Scientist: The target is a bacterial HicA family toxin, from a toxin-antitoxin system. Its site spans a helix, neighbouring strands and several loops, and the binder is an antibody Fv.

Target sequence: MSKWDKLLEKIGSLSKDMRFDELRKVLESYGYRMSQPKGGSSHCTFRKEGCRPVTIPKHEPIKKVYVEMVKEVIESEVDTDDAE

Starting design: VH: EVQLQESGPSLVKPSQTLSLTCSVTGDSVTSGFWSWIRKFPGNKLEYMGYIDSSGITYYHPSLKSRISITRDTSKNQHYLQLSSVTTEDTATYYCANLYENYWGEGTLVTVSA VL: DIVLTQSPATLSVTPGDSVSLSCRASQSVLALLHWYQQKSHESPRLLIKYADELESGIPSRFSGSGSGTDFTLSINSVETEDFGMYFCQQSYQLPYTFGGGTKLEIK

Structure prediction before any mutation:
């Protein structure tokens, strides 16, 4: 199982061990671009044209609700691709 | 320790531009999401928008044509401008950072002829 | 926009009573629902974050529950300083929205 497949499995299971960088990589792989905060903001926003922004805290451990939010984003992208 | 203070006129005439300043002490306007929120008569709260650490803004869609949020990093301030005001823009205006739980004291702005 | 509907609009109680305030979202907001108190001439004060996490410095008589669309703020044994307005607020998607509020007043 690839590192990518393991990462998607962690998200699907709402892992409590999720790191910020892992969520960033997933969101970026689906075309989101991270806004880089100056001065160390507690949160980062990921933006993609035509989609609602996704804002995630940087502080670890990442709360399950944010893993769930990213899971919803992924499922929306995958379902759209599969349907079309 | 962190303090946010709104300042600006308390009375604005219809069709003018409402301009408010949020002065921040104890933290930097370049390190977060700095928001404006207003409370109408009757206790309805509206999230107006933010400016983030990179200077990128978000505006409530209903205000998008009239609102501007900017900052001056040398003064550690951020600003609200709302153009073409009507009496329906009468509200108490707060600057805030919701992620850090910072709120200003609020300033009442009345729009009246 | 996600609509948050709070009920009741007004709740009249005697100090010492226990109360529950309702917030219902027009769509799921997961657990990204927060509760604020606002007294006359004051800024909103965060009480509960993420539906059920008590904010530091807030008395333990406040508690929150719920997820998805239905949320409750509970106050066990209301004290005189608790009278004022209570708002729920969602941070699931922009624009963030607030409920219409519940006024907690002395009977």
């Amino acid at each position: 199982m690839s590192k990518w497949d393991k990462l998607l499995e962690k998200i699907g299971s709402l892992s409590k061990d999720m790191r910020f960088d892992e969520l960033r990589k997933v969101l970026e792989s689906y075309g989101y671009r991270m806004s880089q905060p100056k001065g160390g903001s507690s949160h980062c926003t990921f933006r993609k044209e035509g989609c609602r922004p996704v804002t995630i805290p940087k502080h670890e451990p990442i709360k399950k609700v944010y893993v769930e939010m990213v899971k919803e984003v992924i499922e929306s992208e995958v379902d759209t691709d599969d349907a079309e | 320790e962190v303090q946010l203070q709104e300042s600006g006129p308390s009375l604005v005439k219809p069709s003018q531009t409402l301009s408010l300043t949020c002065s921040v002490t104890g933290d930097s306007v370049t390190s977060g999401f700095w928001s404006w929120i207003r409370k109408f008569p009757g206790n309805k709260l509206e999230y107006m928008g933010y400016i983030d650490s990179s200077g990128i803004t978000y505006y409530h869609p209903s205000l998008k044509s009239r609102i501007s949020i900017t900052r001056d990093t040398s003064k550690n301030q951020h600003y609200l401008q709302l153009s073409s005001v009507t009496t329906e823009d009468t509200a108490t205006y707060y600057c805030a950072n919701l992620y850090e739980n910072y709120w200003g004291e609020g300033t009442l702005v009345t729009v009246s002829a | 926009d996600i609509v948050l509907t709070q009920s009741p609009a007004t709740l009249s109680v005697t100090p010492g009573d226990s109360v529950s305030l309702s917030c219902r979202a027009s769509q799921s907001v997961l657990a990204l629902l927060h509760w604020y108190q606002q007294k006359s001439h004051e800024s909103p004060r965060l009480l509960i974050k993420y539906a059920d996490e008590l904010e530091s410095g807030i008395p333990s008589r406040f508690s929150g529950s719920g997820s998805g669309t239905d949320f409750t703020l509970s106050i066990n044994s209301v004290e005189t300083e608790d009278f004022g307005m209570y708002f729920c607020q969602q941070s699931y998607q922009l624009p963030y929205t607030f409920g219409g509020g519940t006024k907690l007043e002395i009977k």

Colleague: Structures and binding outcomes alike are computed here, not measured. Numbering runs sequentially along each chain; H: and L: mark the antibody's heavy and light chains, and unprefixed residues are the target's. The starting design is the current lead until a candidate beats it.

Scientist: With H:Phe33Leu and H:Tyr99Phe, is binding stronger or weaker?

Colleague: Weaker, by prediction. In CDR-H1, H:Phe33 rests against the strand residues His43 and Thr45, whereas leucine only grazes Thr45 and Thr55. In CDR-H3, phenylalanine keeps the tyrosine's packing on His43 and Thr55. That suggests the ring at H:33 is missed, though the substitutions aren't separated.

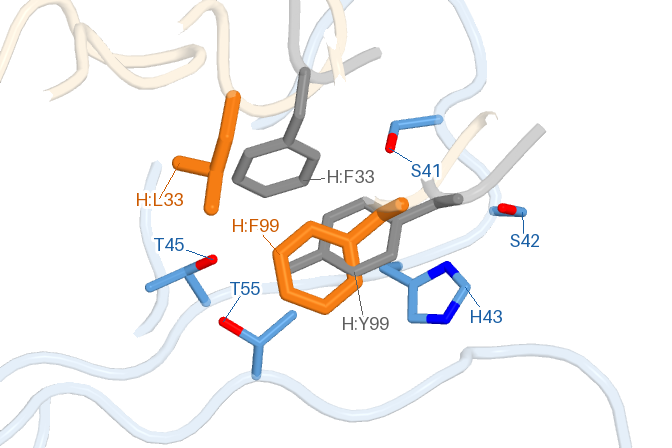
H:Phe33Leu and H:Tyr99Phe near His43, Thr45 and Thr55, with old side chains gray, new ones orange and target residues blue. These views use one predicted model apiece and draw its polar contacts as dashes; only those that persist from model to model count as bonds in the text.

Scientist: How does H:Ile56Val with L:Tyr50Phe compare with the current lead?

Colleague: It probably underperforms. In CDR-H2, the shorter valine nearly loses isoleucine's contact with Arg47. In CDR-L2, L:Tyr50 lies against Lys63, Val65 and Tyr66 and hydrogen-bonds to Tyr66. Phenylalanine lacks the hydroxyl for that bond and also loses Val65.

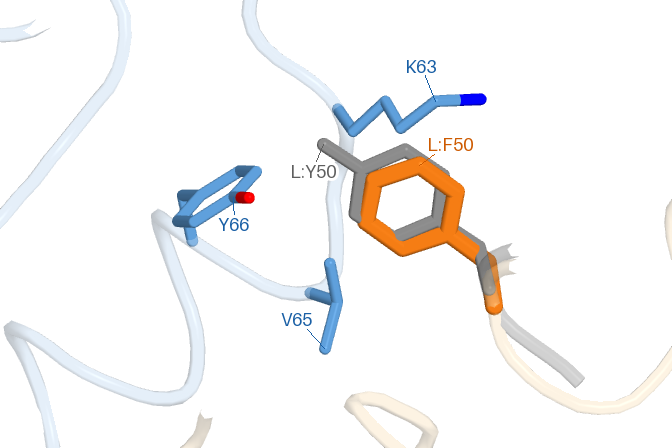
L:Tyr50Phe beside Lys63, Val65 and Tyr66.

Scientist: Do L:Leu32Gln and L:Tyr50Asp improve recognition?

Colleague: No, predicted recognition worsens greatly, and no reliable binding position emerges. L:Leu32, in CDR-L1, shares the helix residues Val65 and Tyr66 with L:Tyr50. An amide and a carboxylate plausibly make poor cover for that largely nonpolar patch.

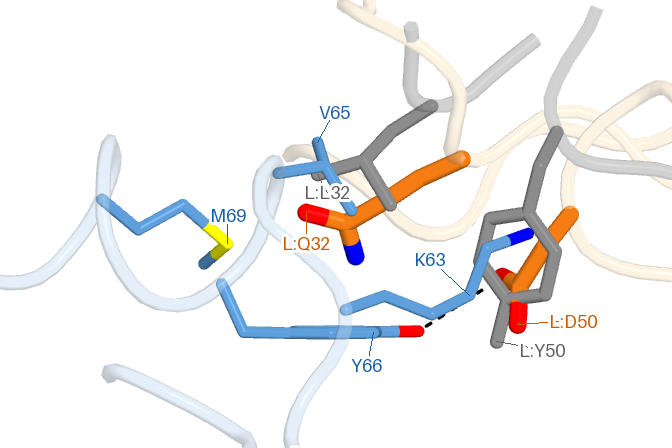
L:Leu32Gln and L:Tyr50Asp near Lys63, Val65 and Tyr66.

Scientist: Has binding improved with H:Tyr50Lys and H:Ile56Thr?

Colleague: No, modelled binding declines sharply, and the antibody's placement becomes uncertain. Both original CDR-H2 residues engage Arg47, tyrosine by hydrogen bonding and isoleucine by packing. Lysine may repel the arginine, while threonine offers less nonpolar surface.

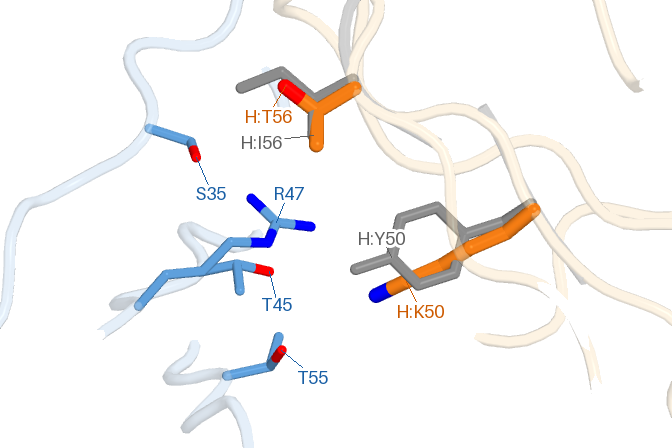
H:Tyr50Lys and H:Ile56Thr near Arg47, with the variant laid onto the earlier design's pose.

Scientist: Stronger or weaker with H:Ser54Asn and L:Tyr50Asn?

Colleague: Weaker, the prediction says. H:Ser54 in CDR-H2 hydrogen-bonds to the backbone of Gln36, but asparagine merely skims that loop. At L:50, asparagine hardly reaches Tyr66, giving up the ring's broad contact. Elsewhere, L:Leu94 loses its backbone hydrogen bond to Arg52.

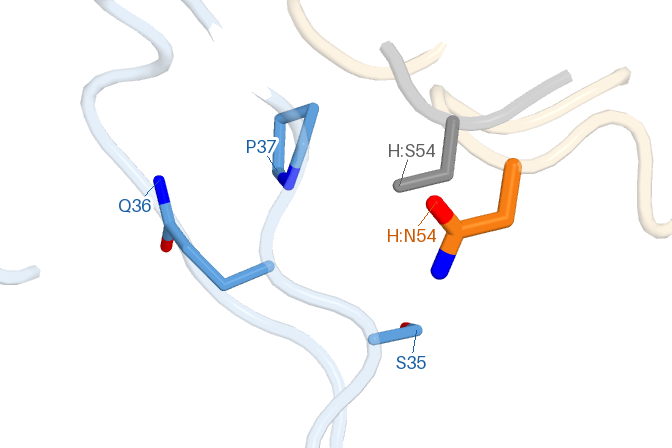
H:Ser54Asn beside Ser35, Gln36 and Pro37.

Scientist: How do H:Ser53Ile and L:Leu30His fare against the current lead?

Colleague: They probably underperform it by far. H:Ser53 in CDR-H2 touches Pro37 and hydrogen-bonds to the Lys38 backbone; isoleucine only brushes Lys38. L:Leu30 in CDR-L1 packs along Val65, Glu68, Met69 and Glu72. Histidine hydrogen-bonds to the glutamates but leaves the valine and methionine, so the new polar contacts apparently don't repay the combined losses.

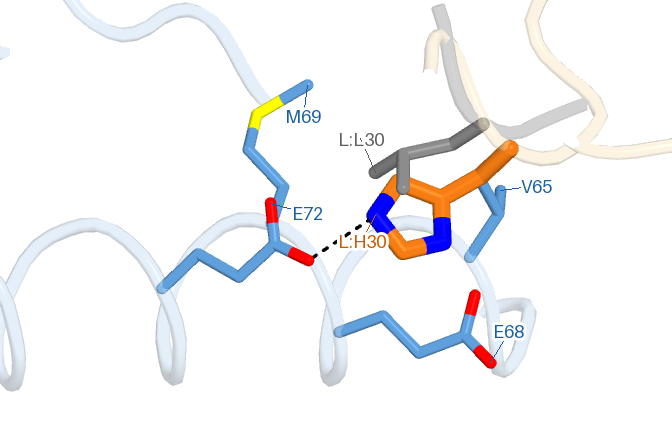
L:Leu30His beside Val65, Glu68, Met69 and Glu72.

Scientist: Does H:Phe33Ile alone improve recognition?

Colleague: No, computed recognition worsens. Isoleucine keeps His43 but loses Thr45. Nearby, H:Asp52 trades its salt bridge with Arg47 for a hydrogen bond to Ser35, which H:Ile56 now touches too. A branched side chain seems to cover these strands less well than a flat ring.

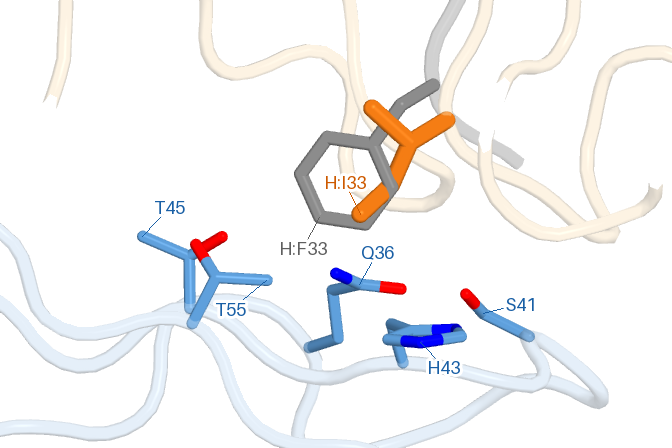
H:Phe33Ile near His43, Thr45 and Thr55.

Scientist: Is binding any better with L:Leu32Ile?

Colleague: No, predicted binding falls steeply, with no dependable docking arrangement. Isoleucine is just as nonpolar as leucine but branches closer to the backbone. I infer that shape matters against Val65 and Tyr66, though there are no trustworthy new contacts to confirm it.

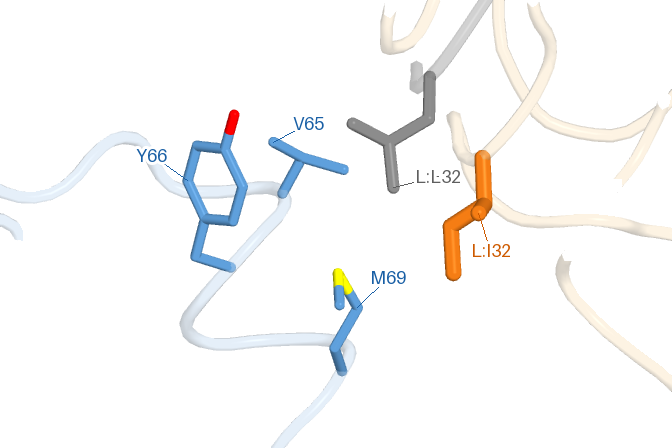
L:Leu32Ile near Val65, Tyr66 and Met69.

Scientist: Are H:Phe33Ser and H:Glu100Tyr stronger or weaker together?

Colleague: Much weaker, as modelled. Serine makes no lasting target contact where the ring covered His43 and Thr45. In CDR-H3, H:Glu100 hydrogen-bonds to the loop residue Ser42, which tyrosine scarcely touches. Either loss could contribute.

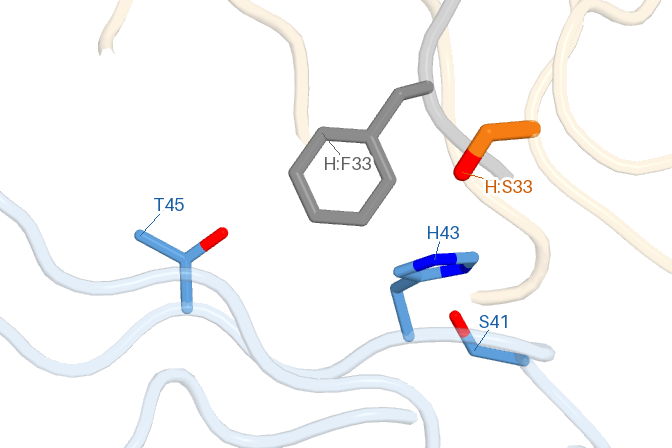
H:Phe33Ser near Ser41, His43 and Thr45.

Scientist: Where does H:Phe33Leu with L:Tyr96Arg stand against the current lead?

Colleague: Probably far below it, and the antibody docks differently. L:Tyr96 in CDR-L3 only grazes Thr55, whereas arginine forms salt bridges with Glu68 and Glu72. The leucine leaves the strands for Met69. These contacts belong to another arrangement, so they don't simply add to the original interface.

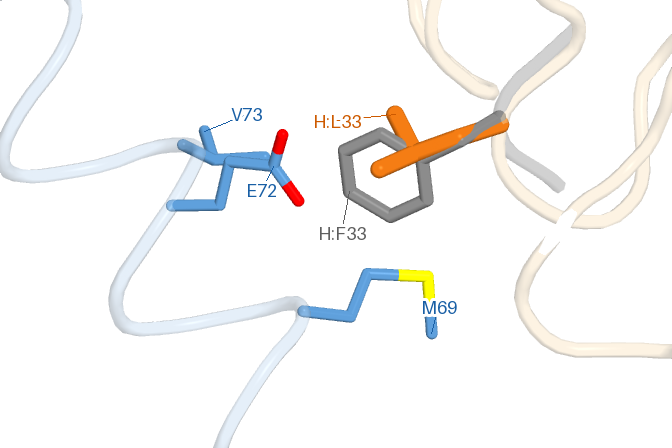
H:Phe33Leu near Met69, Glu72 and Val73, with the old binder laid onto the new pose.

Scientist: Do L:Leu30Asn and L:Leu32Met bring better recognition?

Colleague: No, expected recognition is far worse, and the complex can't be placed with confidence. The leucines together cover the helix's Val65, Tyr66 and Met69. Asparagine is polar and methionine is flexible and unbranched, so perhaps neither reproduces that fit.

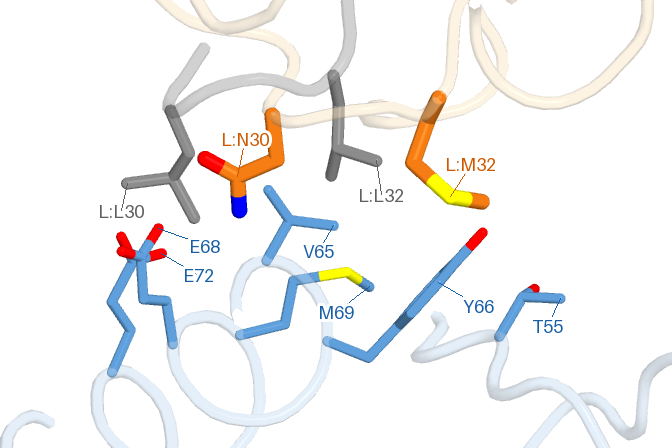
L:Leu30Asn and L:Leu32Met near Val65, Tyr66, Met69 and Glu72.

Scientist: Has binding improved in the candidate with L:Tyr50Trp and L:Leu94Phe?

Colleague: No, it declines in the prediction. Tryptophan retains Lys63 and a hydrogen bond to Tyr66 but loses Val65. In CDR-L3, phenylalanine gives up leucine's backbone bond to Arg52 and most of its packing on Pro53. The heavy chain gains contacts with Ser35 and Ser41, while H:Tyr50 and H:Asp52 lose their bonds to Arg47. The extra bulk may unsettle the wider interface.

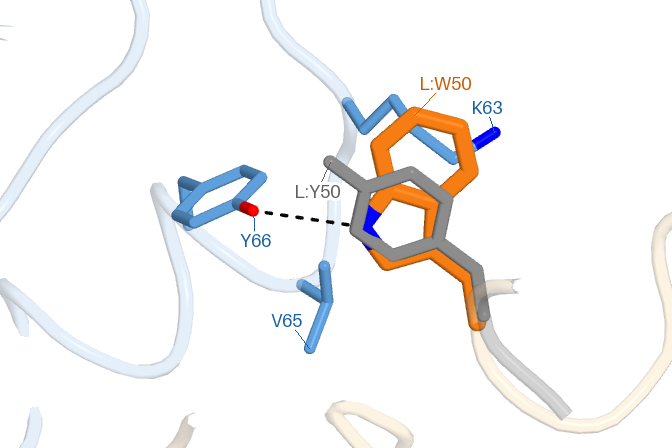
L:Tyr50Trp beside Lys63, Val65 and Tyr66.

Scientist: Stronger or weaker with H:Phe33Tyr?

Colleague: Stronger, by prediction, and this candidate becomes the current lead. The ring still packs on His43, and the added hydroxyl hydrogen-bonds to Thr45's backbone and side chain. Keeping the flat surface while satisfying polar groups on the strand apparently outweighs the loss of H:Ile56's packing on Arg47.

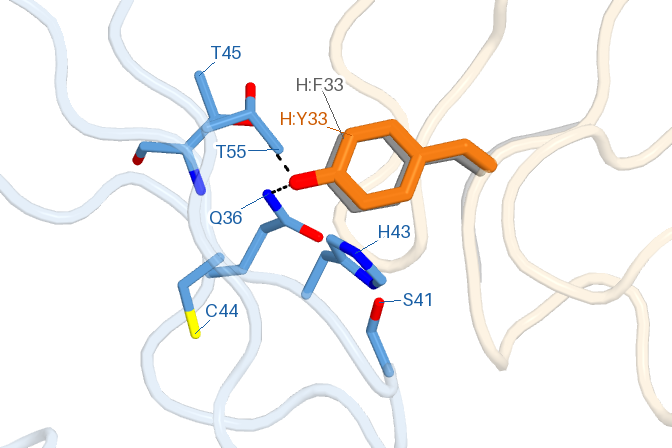
H:Phe33Tyr near His43, Cys44 and Thr45.

Scientist: How does adding L:Ala31Glu compare with that current lead?

Colleague: It probably underperforms, so alanine stays. L:Ala31 sits between the CDR-L1 leucines, against Val65. Glutamate instead packs against and hydrogen-bonds to His43 and Tyr66, with the antibody docked differently. A long, charged side chain may not fit the original nonpolar spot.

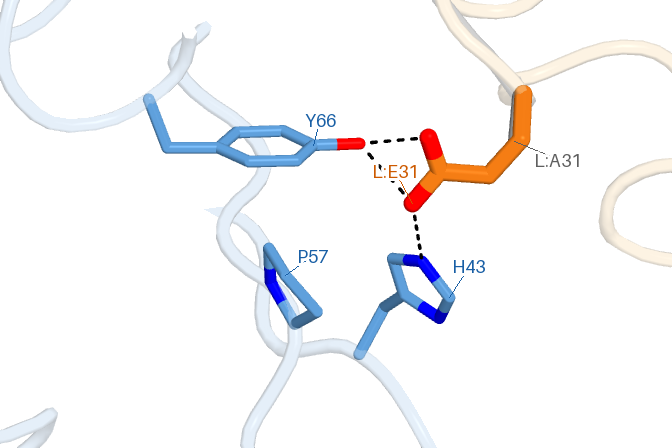
L:Ala31Glu near His43 and Tyr66, with the old binder laid onto the new pose.

Scientist: Does H:Glu100His improve recognition?

Colleague: No, modelled recognition deteriorates badly, leaving no credible binding position. Histidine replaces the carboxylate that hydrogen-bonds to Ser42. An acidic group may matter here, though that bond alone hardly explains so large a drop.

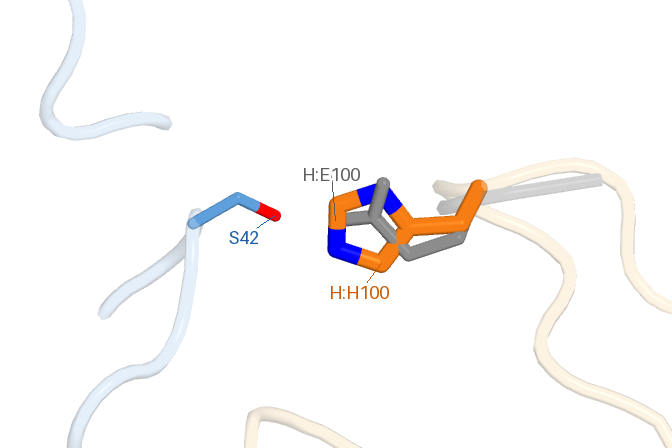
H:Glu100His near Ser42, with the variant laid onto the earlier design's pose.

Scientist: Is binding better with H:Asp52Glu and H:Glu100Asp?

Colleague: Yes, predicted binding improves, and both substitutions are kept. In the current lead, H:Asp52 of CDR-H2 only brushes Ser35 and Arg47. The longer glutamate hydrogen-bonds to Ser35 and forms a salt bridge with Arg47, and H:Ile56 packs on Arg47 again. Aspartate at H:100 preserves the Ser42 bond. Extra reach at H:52 is a plausible cause, but neither substitution is assessed alone.

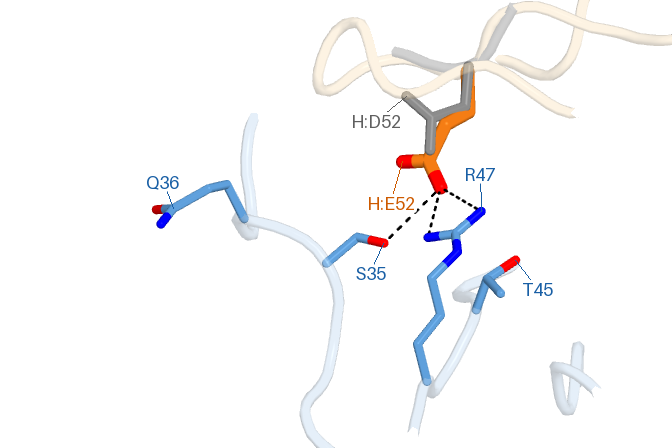
H:Asp52Glu near Ser35 and Arg47.

Scientist: Which design is best overall?

Colleague: The one carrying H:Phe33Tyr, H:Asp52Glu and H:Glu100Asp, with the light chain unchanged. Its modelled interface is confident, and it is predicted to bind better than the start.

Final design: VH: EVQLQESGPSLVKPSQTLSLTCSVTGDSVTSGYWSWIRKFPGNKLEYMGYIESSGITYYHPSLKSRISITRDTSKNQHYLQLSSVTTEDTATYYCANLYDNYWGEGTLVTVSA VL: DIVLTQSPATLSVTPGDSVSLSCRASQSVLALLHWYQQKSHESPRLLIKYADELESGIPSRFSGSGSGTDFTLSINSVETEDFGMYFCQQSYQLPYTFGGGTKLEIK

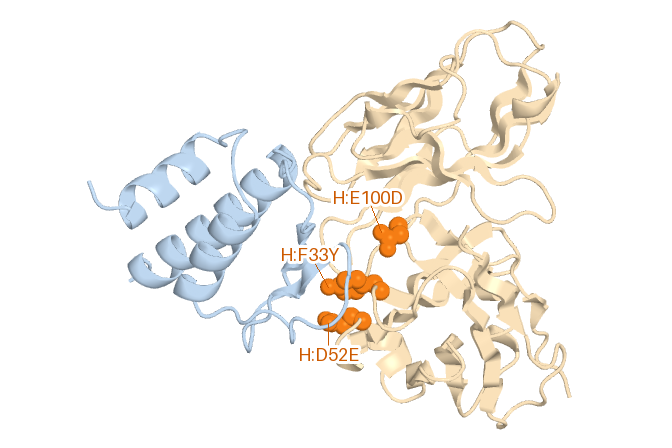
The whole final complex, with the target pale blue, the binder pale orange and side chains that differ from the start as orange spheres.

Scientist: So what does this target want from a binder?

Colleague: On the strands and loops, the predictions favor rings and well-placed polar groups: tyrosine at H:33 for His43 and Thr45, an aromatic at H:99 for His43 and Thr55, and an acid at H:100 for Ser42. Around Arg47, they favor H:Glu52 together with H:Tyr50 and H:Ile56.

On the helix, they favor keeping the close nonpolar fit of L:Leu30, L:Ala31 and L:Leu32, with L:Tyr50 bonding to Tyr66. At the edges, the best design retains L:Glu53 paired with Lys63, L:Tyr92 with Glu72, and L:Gln93 and L:Leu94 with Arg52.

They disfavor removing the ring at H:33, reshaping L:Leu32, putting histidine at H:100, and trading helix packing for polar contacts. Several other preferences rest on paired substitutions and are less certain.